The N-terminal domain of a bacterial ATP synthase F1 delta/epsilon subunit posed a problem of mixed chemistry. Its site lay mostly on strands, where hydrophobic side chains sat among glutamates, lysines and glutamines, so an antibody had to cover greasy surface without leaving polar groups unpartnered. Every structure and change in binding here was computed, and none was measured.

Target sequence: MKLSIIDTEKTTTHTVNWVELNTPVGNMVIQEKHAPIVVELAPQQELLFELKNGEKQSITIVQGVAHVTREEVKILLPLAL

Starting antibody Fv: VH: QVQLVQSGAEVKKPGSSVKVSCKASGGVSLISHVSWVRQAPGQGLEWMGWIYPIKGKTNYAQKFQGRVIITADESSNTAYMELNSLKSEDTAVYYCAKFMNLDPTSGYPGPTGGLYIWGQGTMVTVSS VL: DIVLTQTPLSLPVSLGDQASISCRSSQSVVDSDGDTLLHWYLQKPGQSPKLLIYKVSNRFSGVPDRFSGSGSGTDFTLKISRVEAEDLGVYFCSQQDPDYRLTFGAGTKLELK

Computed backbone of the complex, before any changes:
């Protein structure tokens, strides 16, 4: 599954097994072929994901939106990382 | 809500040790880098070290090398800082702080955005 | 370790003044991506430090636009266009080297005349 992190300056992509979103109403795990959704991310919380090699990573999300499709997750950030 | 909550104030004798805890909650994990910073009364900020729990890696400031031990328990989302052989000049407020992990152009997140969440601080007083 | 030198150590102001704080590093503070890992914090009395500016010029969430950071190489500046009462406190610059070791400047106390 493709994860794209898009800010005002750049797009960074990862190939991931899953993405964990922290939202104002709770935590959710996104895997390949998840039903499409657009969700606001909880501010100042982490985006967690697992790379294909099994390594876990985190990105700090000050403010952002997740746009999930069946093939990819896009994280839209209004500020440069 | 995002928080780093530290253990309570401690009074210690010279030559003893202290271990301060730092529990993260509210959508912040300790799988990425966590730093410890101290501030003596009326003084500036002094970095002590960091831990990167997912890699089991630590890095200590030269001044504290050999006296400080930083650990993390991922299952309890808690980091610890232990300072040994305490002296009166170790009297300070001790902070844990979480790096903002940015996604650099090289494609992997790193602790490049500064310390965006700080614990409330733990006063450690070393007196005879 | 990289030494950060802040000037001035004390900055007396009147409300509404422009303020400027300098931070100079003993060597370049650039990471492998060409980013400059220099940050600014404000510590108000009795509080933990708070992040203001990261990577030279990026305002952290909720930081008013009267705060601006600039600089390159070894010379960096924090400016406040119009000082307000809530801006009083001690300002620290900080850097991360390639191993993400941190150092802090000694601090600049912004205080009323």
């Amino acid at each position: 599954m493709k994860l794209s992190i898009i800010d005002t300056e750049k797009t960074t992509t990862h190939t991931v097994n899953w993405v964990e979103l922290n939202t104002p109403v709770g935590n959710m795990v996104i895997q390949e072929k998840h039903a499409p959704i657009v969700v606001e991310l909880a501010p100042q919380q982490e985006l967690l994901f697992e790379l294909k090699n099994g390594e876990k990573q985190s990105i700090t999300i000050v403010q952002g939106v997740a746009h999930v499709t069946r093939e990819e997750v896009k994280i839209l950030l209004p500020l440069a990382l | 809500q995002v928080q780093l909550v530290q253990s309570g104030a401690e009074v210690k004798k010279p030559g003893s040790s202290v271990k301060v805890s730092c529990k993260a909650s509210g959508g912040v994990s300790l799988i990425s880098h966590v730093s410890w910073v101290r501030q003596a009364p009326g003084q500036g900020l002094e970095w002590m070290g960091w831990i990167y729990p997912i890699k089991g890696k630590t890095n200590y400031a030269q001044k504290f090398q050999g006296r400080v031990i930083i650990t993390a328990d991922e299952s309890s989302n808690t980091a610890y800082m232990e300072l040994n052989s305490l002296k009166s000049e170790d009297t300070a407020v001790y902070y844990c702080a979480k790096f903002m992990n940015l996604d650099p152009t090289s494609g992997y997140p790193g602790p490049t955005g500064g310390l965006y969440i700080w614990g409330q601080g733990t006063m450690v007083t070393v007196s005879s | 370790d990289i030494v950060l030198t802040q000037t001035p150590l004390s900055l007396p102001v009147s409300l509404g003044d422009q303020a400027s704080i300098s931070c100079r590093s003993s060597q370049s503070v650039v990471d492998s991506d060409g980013d400059t890992l220099l940050h600014w914090y404000l510590q108000k009395p009795g509080q933990s430090p708070k992040l203001l500016i990261y990577k030279v010029s990026n305002r952290f969430s909720g930081v008013p636009d009267r705060f601006s950071g600039s600089g390159s190489g070894t010379d960096f500046t924090l400016k406040i266009s119009r000082v307000e009462a809530e801006d009083l406190g001690v300002y620290f610059c900080s850097q991360q080297d390639p191993d993400y070791r941190l150092t802090f400047g000694a601090g600049t106390k912004l205080e009323l005349k």

Numbering ran sequentially along each chain.

## Design 1

I'd call heavy-chain Ile31Phe with Leu102Phe a predicted loser against the starting design. Ile31 in CDR-H1 had rested against target Leu48, and Leu102 in CDR-H3 against Leu81. The variant could not be placed reliably, so whether either larger ring crowded the interface remained unknown.

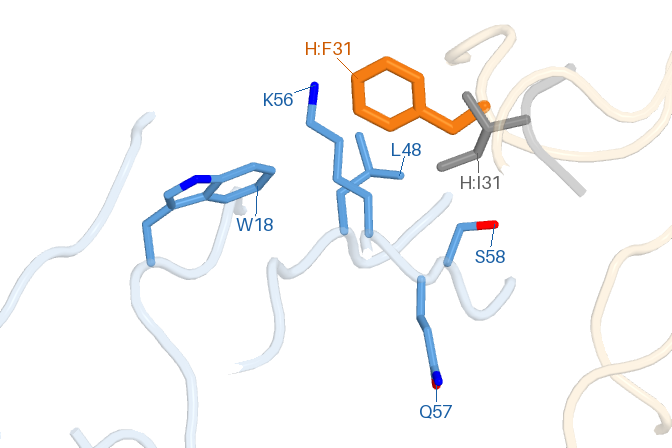
Heavy-chain Ile31Phe near target Leu48 and Lys56, with the old side chain gray, the new one orange and target residues blue. Each close-up shows one of several predicted models, with close polar atoms joined by dashes; some don't hold up in repeat predictions, and the text doesn't count them.

## Design 2

With heavy-chain Val28His, Ser29Ile and Asn101Gly in place, the binder was predicted to underperform the running best. Val28 had only grazed the target, but Ser29 had hydrogen-bonded to target Glu46, and Asn101 to Ser58 and Thr60. No dependable pose emerged, though removing those polar side chains was a plausible cost.

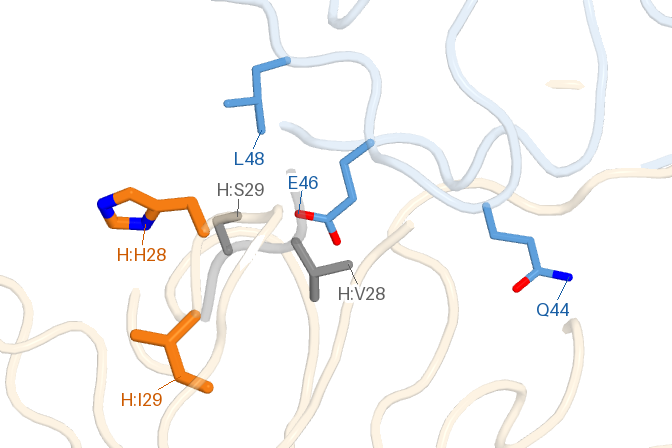
Heavy-chain Val28His and Ser29Ile, overlaid on the earlier pose, near target Gln44, Glu46 and Leu48.

## Design 3

In this model, heavy-chain Asp103Leu with light-chain Asn58His appeared to improve binding, and both were kept. Leu103 gave up aspartate's hydrogen bond to target His14 but extended its packing from Thr12 and Ile59 to Ile5 and Leu81, a patch that probably suited hydrocarbon better than charge. His58 added a hydrogen bond to target Glu9, so the credit could not be divided.

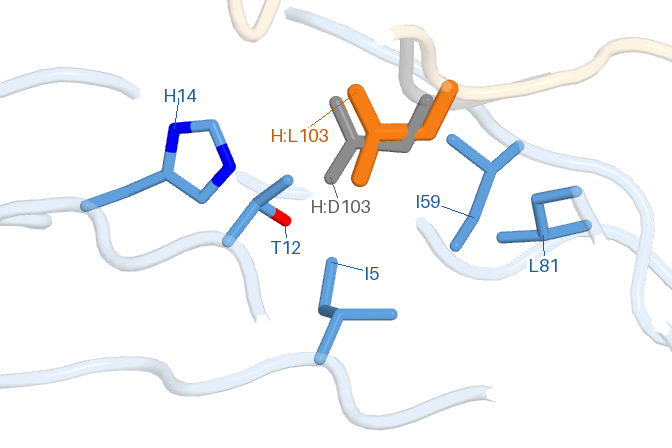
Heavy-chain Asp103Leu among target Ile5, Thr12, His14, Ile59 and Leu81.

## Design 4

The predicted binding of the heavy-chain Leu102Phe and Pro104Val variant far outperformed the running best, and both mutations were carried forward. Phe102 reached target Val62 as well as Leu81. Val104 made no lasting contact, but replacing proline may have relaxed the loop. Phe102 had also appeared in Design 1, so its value might have depended on the accompanying residues.

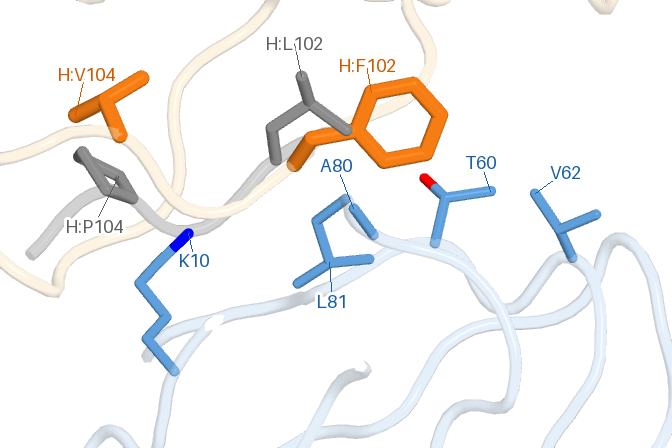
Heavy-chain Leu102Phe and Pro104Val near target Lys10, Val62 and Leu81.

## Design 5

I'd call heavy-chain Phe102Met with Leu103Glu a heavy loser for predicted binding. The old pair had covered target Ile5, Ile59, Val62 and Leu81. The new pose was uncertain, but trading a ring for a flexible chain and returning a carboxylate to this greasy patch could both have hurt.

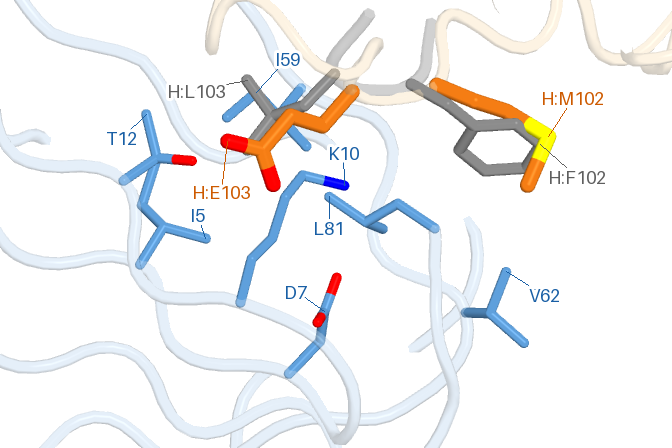
Heavy-chain Phe102Met and Leu103Glu, overlaid on the earlier pose, near target Ile5, Ile59, Val62 and Leu81.

## Design 6

With heavy-chain Phe99Asp, Gly107Asp and Tyr116His, the binder fell far below the running best in the prediction. Phe99 had only brushed target Thr60, Gly107's backbone had bonded to His14, and Tyr116 had lain against Gln44 and Thr60 while hydrogen-bonding to Gln44's backbone. Without a trustworthy pose, no single CDR-H3 mutation could be blamed.

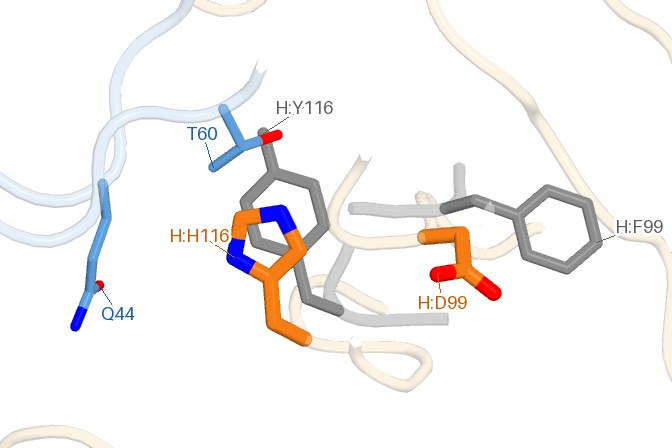
Heavy-chain Tyr116His and Phe99Asp near target Gln44 and Thr60.

## Design 7

In this model, heavy-chain Ile54Ser with Lys57Thr appeared to strengthen binding, and the pair joined the running best. In CDR-H2, Ile54 had leaned on target Glu55, whereas Ser54 hydrogen-bonded to the backbone of Lys56. A small hydroxyl plausibly suited this polar edge. Position 57 had no stable contact before or after, though an indirect contribution remained possible.

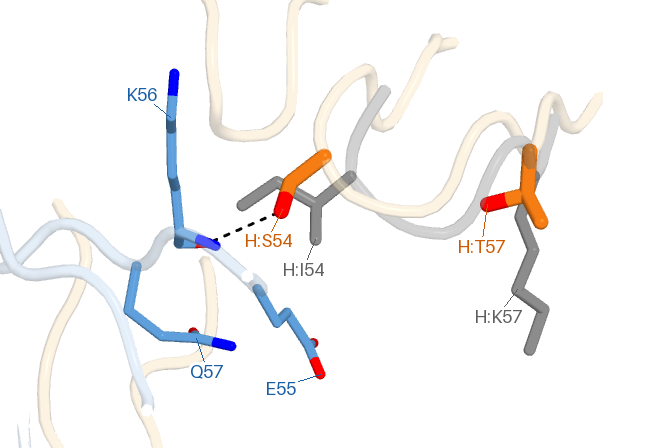
Heavy-chain Ile54Ser and Lys57Thr near target Glu55, Lys56 and Gln57.

## Design 8

The variant with heavy-chain Leu30Val and Ile31Ser and light-chain Tyr54Thr outperformed the running best in predicted binding and replaced it. Ser31 kept only target Lys56 from isoleucine's broader footprint, and the other mutated positions stayed clear of the target. Heavy-chain Ser32 and Tyr52 gained hydrogen bonds to target Glu46 and Glu55, although Ser29's side-chain bond and Lys55's salt bridge to those glutamates lapsed. Smaller side chains may have let the loops settle differently.

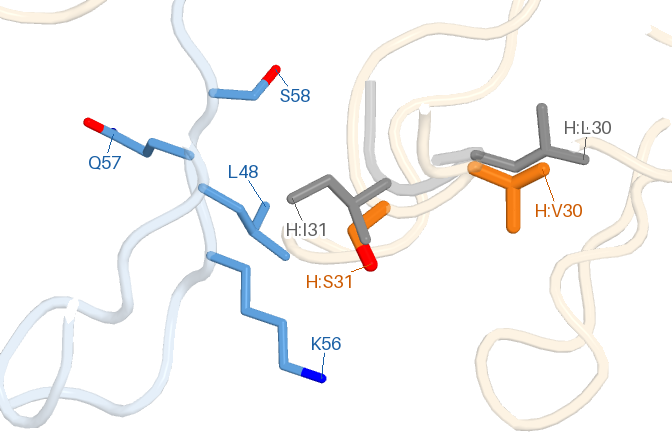
Heavy-chain Ile31Ser and Leu30Val near target Leu48, Lys56, Gln57 and Ser58.

## Design 9

I'd call heavy-chain Ser29Leu with Leu103Val a loser by a wide predicted margin. Val103 still touched target Ile5 and Ile59 and added Lys10 and Thr12, but the pose moved. Leu29 lost the backbone bond to target Glu46, and heavy-chain Gly27 and Val28 let go of it too, suggesting that CDR-H1 had come unseated.

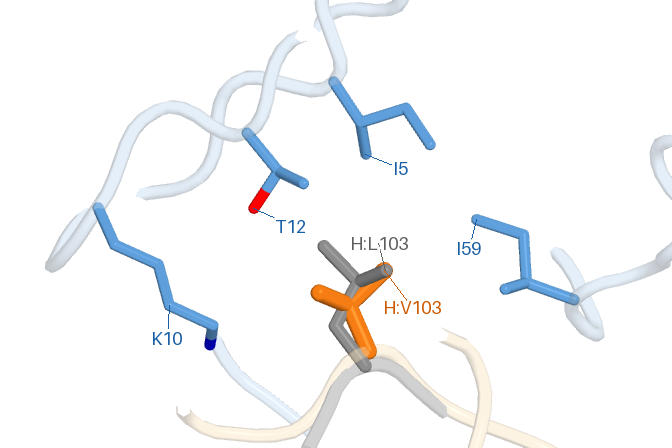
Heavy-chain Leu103Val near target Ile5, Lys10, Thr12 and Ile59.

## Design 10

With heavy-chain Gly27Thr and Gly107Pro and light-chain Ser61Leu, the binder was expected to underperform the running best. Thr27 exchanged glycine's backbone bonds to target Asn22 and Glu46 for packing on Asn22 and a hydrogen bond to Gln45. Pro107 preserved the bond to target His14. Leu61 settled against target Gln44, while heavy-chain Tyr116 lost its bond there. The new contacts apparently did not repay the lost backbone bonds.

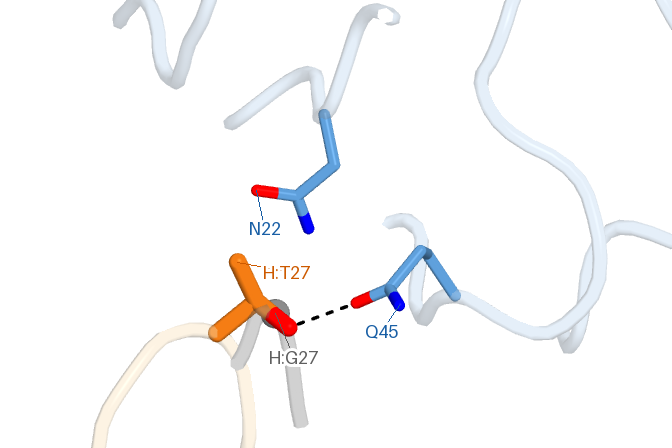
Heavy-chain Gly27Thr beside target Asn22 and Gln45.

## Design 11

In this model, heavy-chain Tyr52Lys with light-chain His58Met left binding about the same, and neither was kept. Lys52 retained the bond to target Lys56's backbone but lost the one to Glu55. Met58 lay against target Leu81, as histidine by then did. Both positions seemed tolerant, unless their effects cancelled.

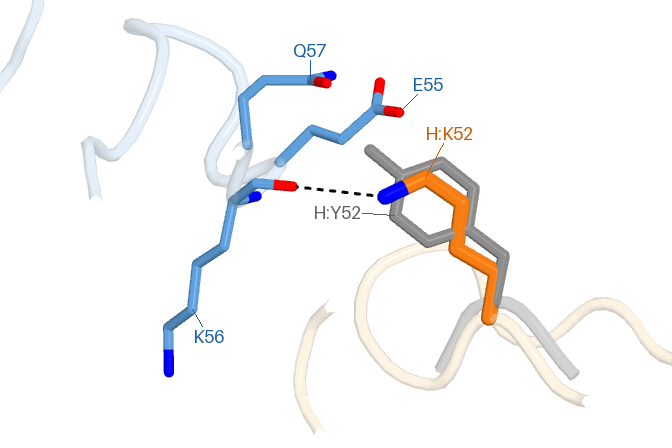
Heavy-chain Tyr52Lys near target Glu55, Lys56 and Gln57.

## Design 12

The heavy-chain Leu103Thr and Tyr116Val variant's predicted binding fell far short of the running best. No reliable pose was found. Threonine offered less hydrocarbon to target Ile5 and Ile59, and valine lacked tyrosine's reach and hydroxyl for Gln44, so either could have been responsible.

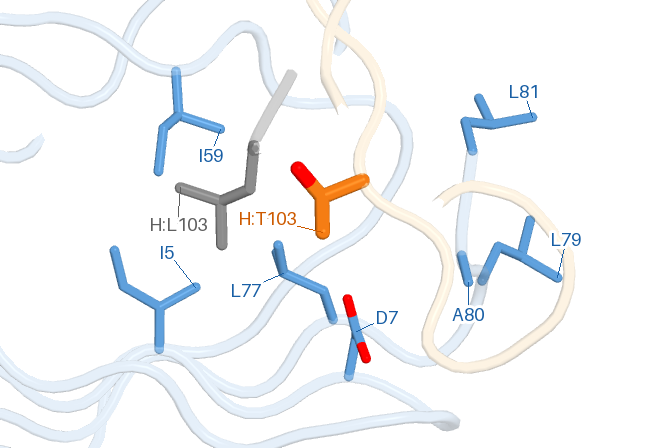
Heavy-chain Leu103Thr, overlaid on the earlier pose, near target Ile5, Ile59 and Leu81.

## Design 13

I'd call heavy-chain Ser54Asp with Tyr108Arg a predicted loser. Asp54 kept the bond to target Lys56's backbone but brought negative charge close to Glu55. Arg108 formed a salt bridge with that glutamate, abandoning tyrosine's packing against target His14, Leu51 and Gln57, and heavy-chain Tyr52 lost its hydrogen bonds. Repulsion and lost packing probably outweighed the added ion pairing.

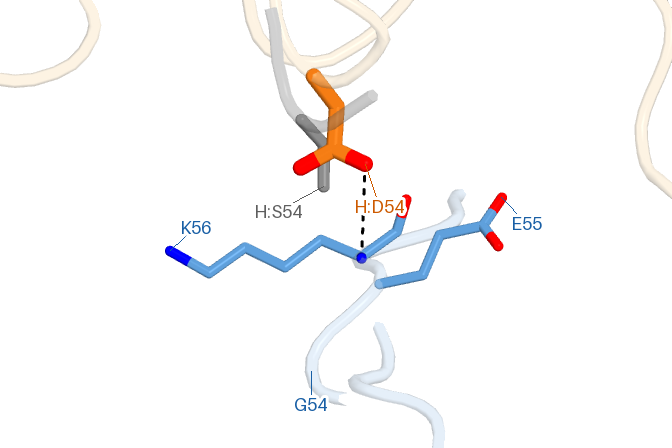
Heavy-chain Ser54Asp near target Gly54, Glu55 and Lys56.

## Design 14

With heavy-chain Met100Ser and light-chain His58Met and Phe60Thr, the binder was modelled as far weaker than the running best. Ser100 left target Thr60 for Asn27, Met58 left Leu81 for Trp18 and Val29, and position 60 left Gln44, suggesting a displaced binder. Since Met58 had been tolerated in Design 11, losing the bulk of Met100 or Phe60 seemed the likelier cause.

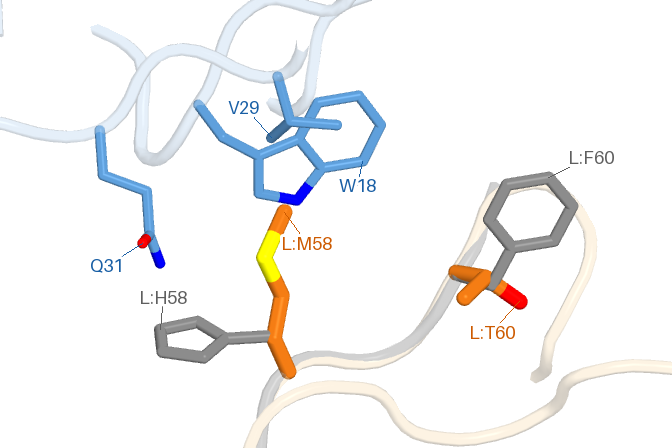
Light-chain His58Met and Phe60Thr, with the old binder overlaid on the new pose, near target Trp18, Val29 and Gln31.

## Design 15

In this model, heavy-chain Gly27Arg, Lys55Arg and Phe102Tyr appeared to weaken binding greatly. Arg55 gained a salt bridge with target Glu55. However, Arg27 traded the backbone pairing with Glu46 for contacts around Asn22 and Thr23, and Tyr102 held Leu81 but lost Val62. Position 27 may have had little room for a side chain, and a hydroxyl at 102 may have fitted the greasy patch poorly.

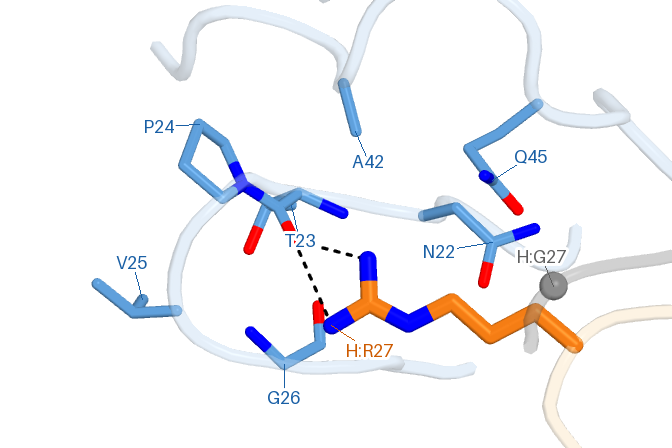
Heavy-chain Gly27Arg near target Asn22, Thr23, Gly26 and Gln45.

## Design 16

The predicted binding of the heavy-chain Ser29Ile, Ser54Gly and Tyr108Arg variant greatly underperformed the running best. Ile29 and Gly54 lost their holds on target Glu46 and Lys56, and Arg108 again swapped broad packing for a salt bridge to Glu55. As in Design 9, a hydrophobic residue at 29 coincided with heavy-chain Gly27 and Val28 releasing target Glu46.

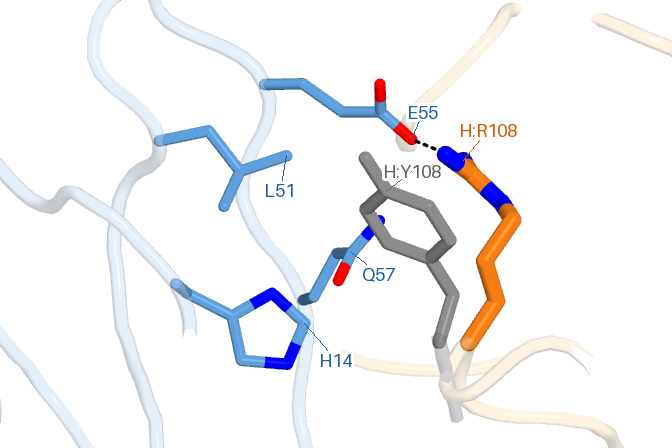
Heavy-chain Tyr108Arg near target His14, Leu51, Glu55 and Gln57.

## Design 17

I'd call heavy-chain Phe99Arg with Tyr116Phe a severe loser for predicted binding. The pose was unresolved. Phe116 lacked the hydroxyl that could bond to target Gln44's backbone, while Arg99 put charge where a ring with little target contact might have supported the loop.

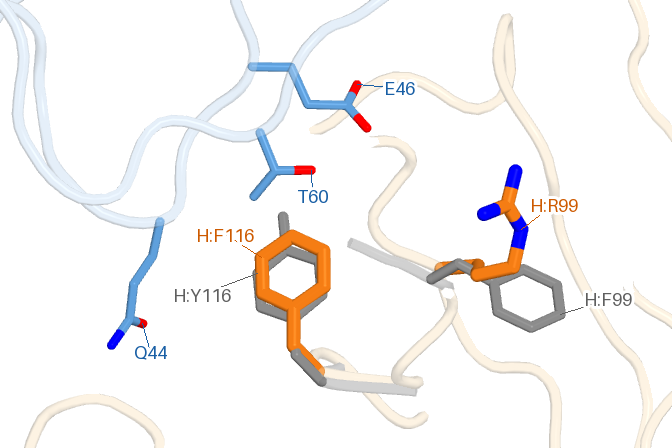
Heavy-chain Tyr116Phe and Phe99Arg, overlaid on the earlier pose, near target Gln44, Glu46 and Thr60.

## Design 18

With heavy-chain Val28Arg and light-chain Ser61His, the binder was predicted to trail the running best by far. Arg28 still touched target Glu46 and bonded to Gln44's backbone, while His61 pressed on Gln44, which serine had only skimmed. Heavy-chain Tyr116 lost its bond there and Val2 lost target Gln45, so the larger residues may have crowded out existing partners.

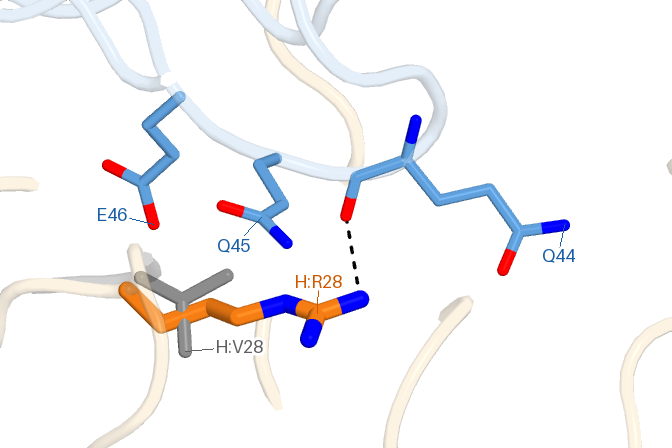
Heavy-chain Val28Arg near target Gln44, Gln45 and Glu46.

## What the target wanted

Design 8 was the overall best, with a confidently modelled interface and far better predicted binding than the start. It carried heavy-chain Leu30Val, Ile31Ser, Ile54Ser, Lys57Thr, Leu102Phe, Asp103Leu and Pro104Val, plus light-chain Tyr54Thr and Asn58His.

Final sequence: VH: QVQLVQSGAEVKKPGSSVKVSCKASGGVSVSSHVSWVRQAPGQGLEWMGWIYPSKGTTNYAQKFQGRVIITADESSNTAYMELNSLKSEDTAVYYCAKFMNFLVTSGYPGPTGGLYIWGQGTMVTVSS VL: DIVLTQTPLSLPVSLGDQASISCRSSQSVVDSDGDTLLHWYLQKPGQSPKLLITKVSHRFSGVPDRFSGSGSGTDFTLKISRVEAEDLGVYFCSQQDPDYRLTFGAGTKLELK

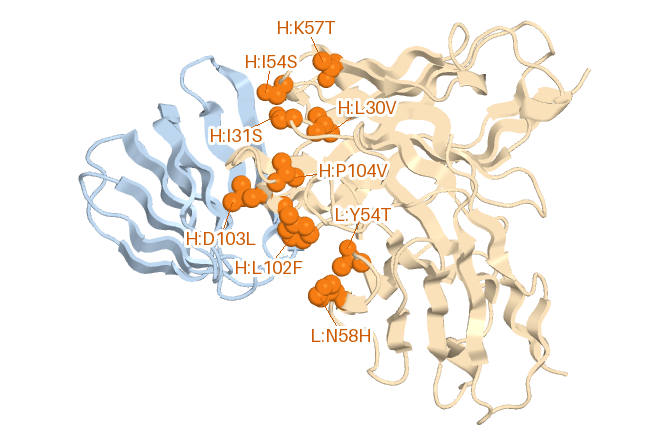
The final complex, with the target pale blue, the binder pale orange and side chains changed from the start as orange spheres.

Mutations always came in groups, so preferences at single positions remained inferences. In heavy-chain CDR-H3, the predictions favored hydrophobic Phe102 and Leu103 over target Val62, Leu81, Ile5 and Ile59, with Met100 against Thr60 and aromatic Tyr108 against Leu51. They also favored polar Asn101 along target Ser58 and Thr60, and Tyr116's ring and hydroxyl at Gln44.

Elsewhere on the heavy chain, they favored small residues: Gly27 and Ser29 for backbone bonds to target Glu46, which Ser32 and positively charged Lys98 also held, and serines at 31 and 54 beside target Lys56. Light-chain Phe60 and His58 flanked the site at target Gln44 and Leu81.

The predictions argued against charged or polar residues at heavy-chain 103, bulk at 27 to 29, charge at 99, and acid near target Glu55. They also disfavored crowding target Gln44 or gaining a salt bridge at the expense of packing and backbone hydrogen bonds.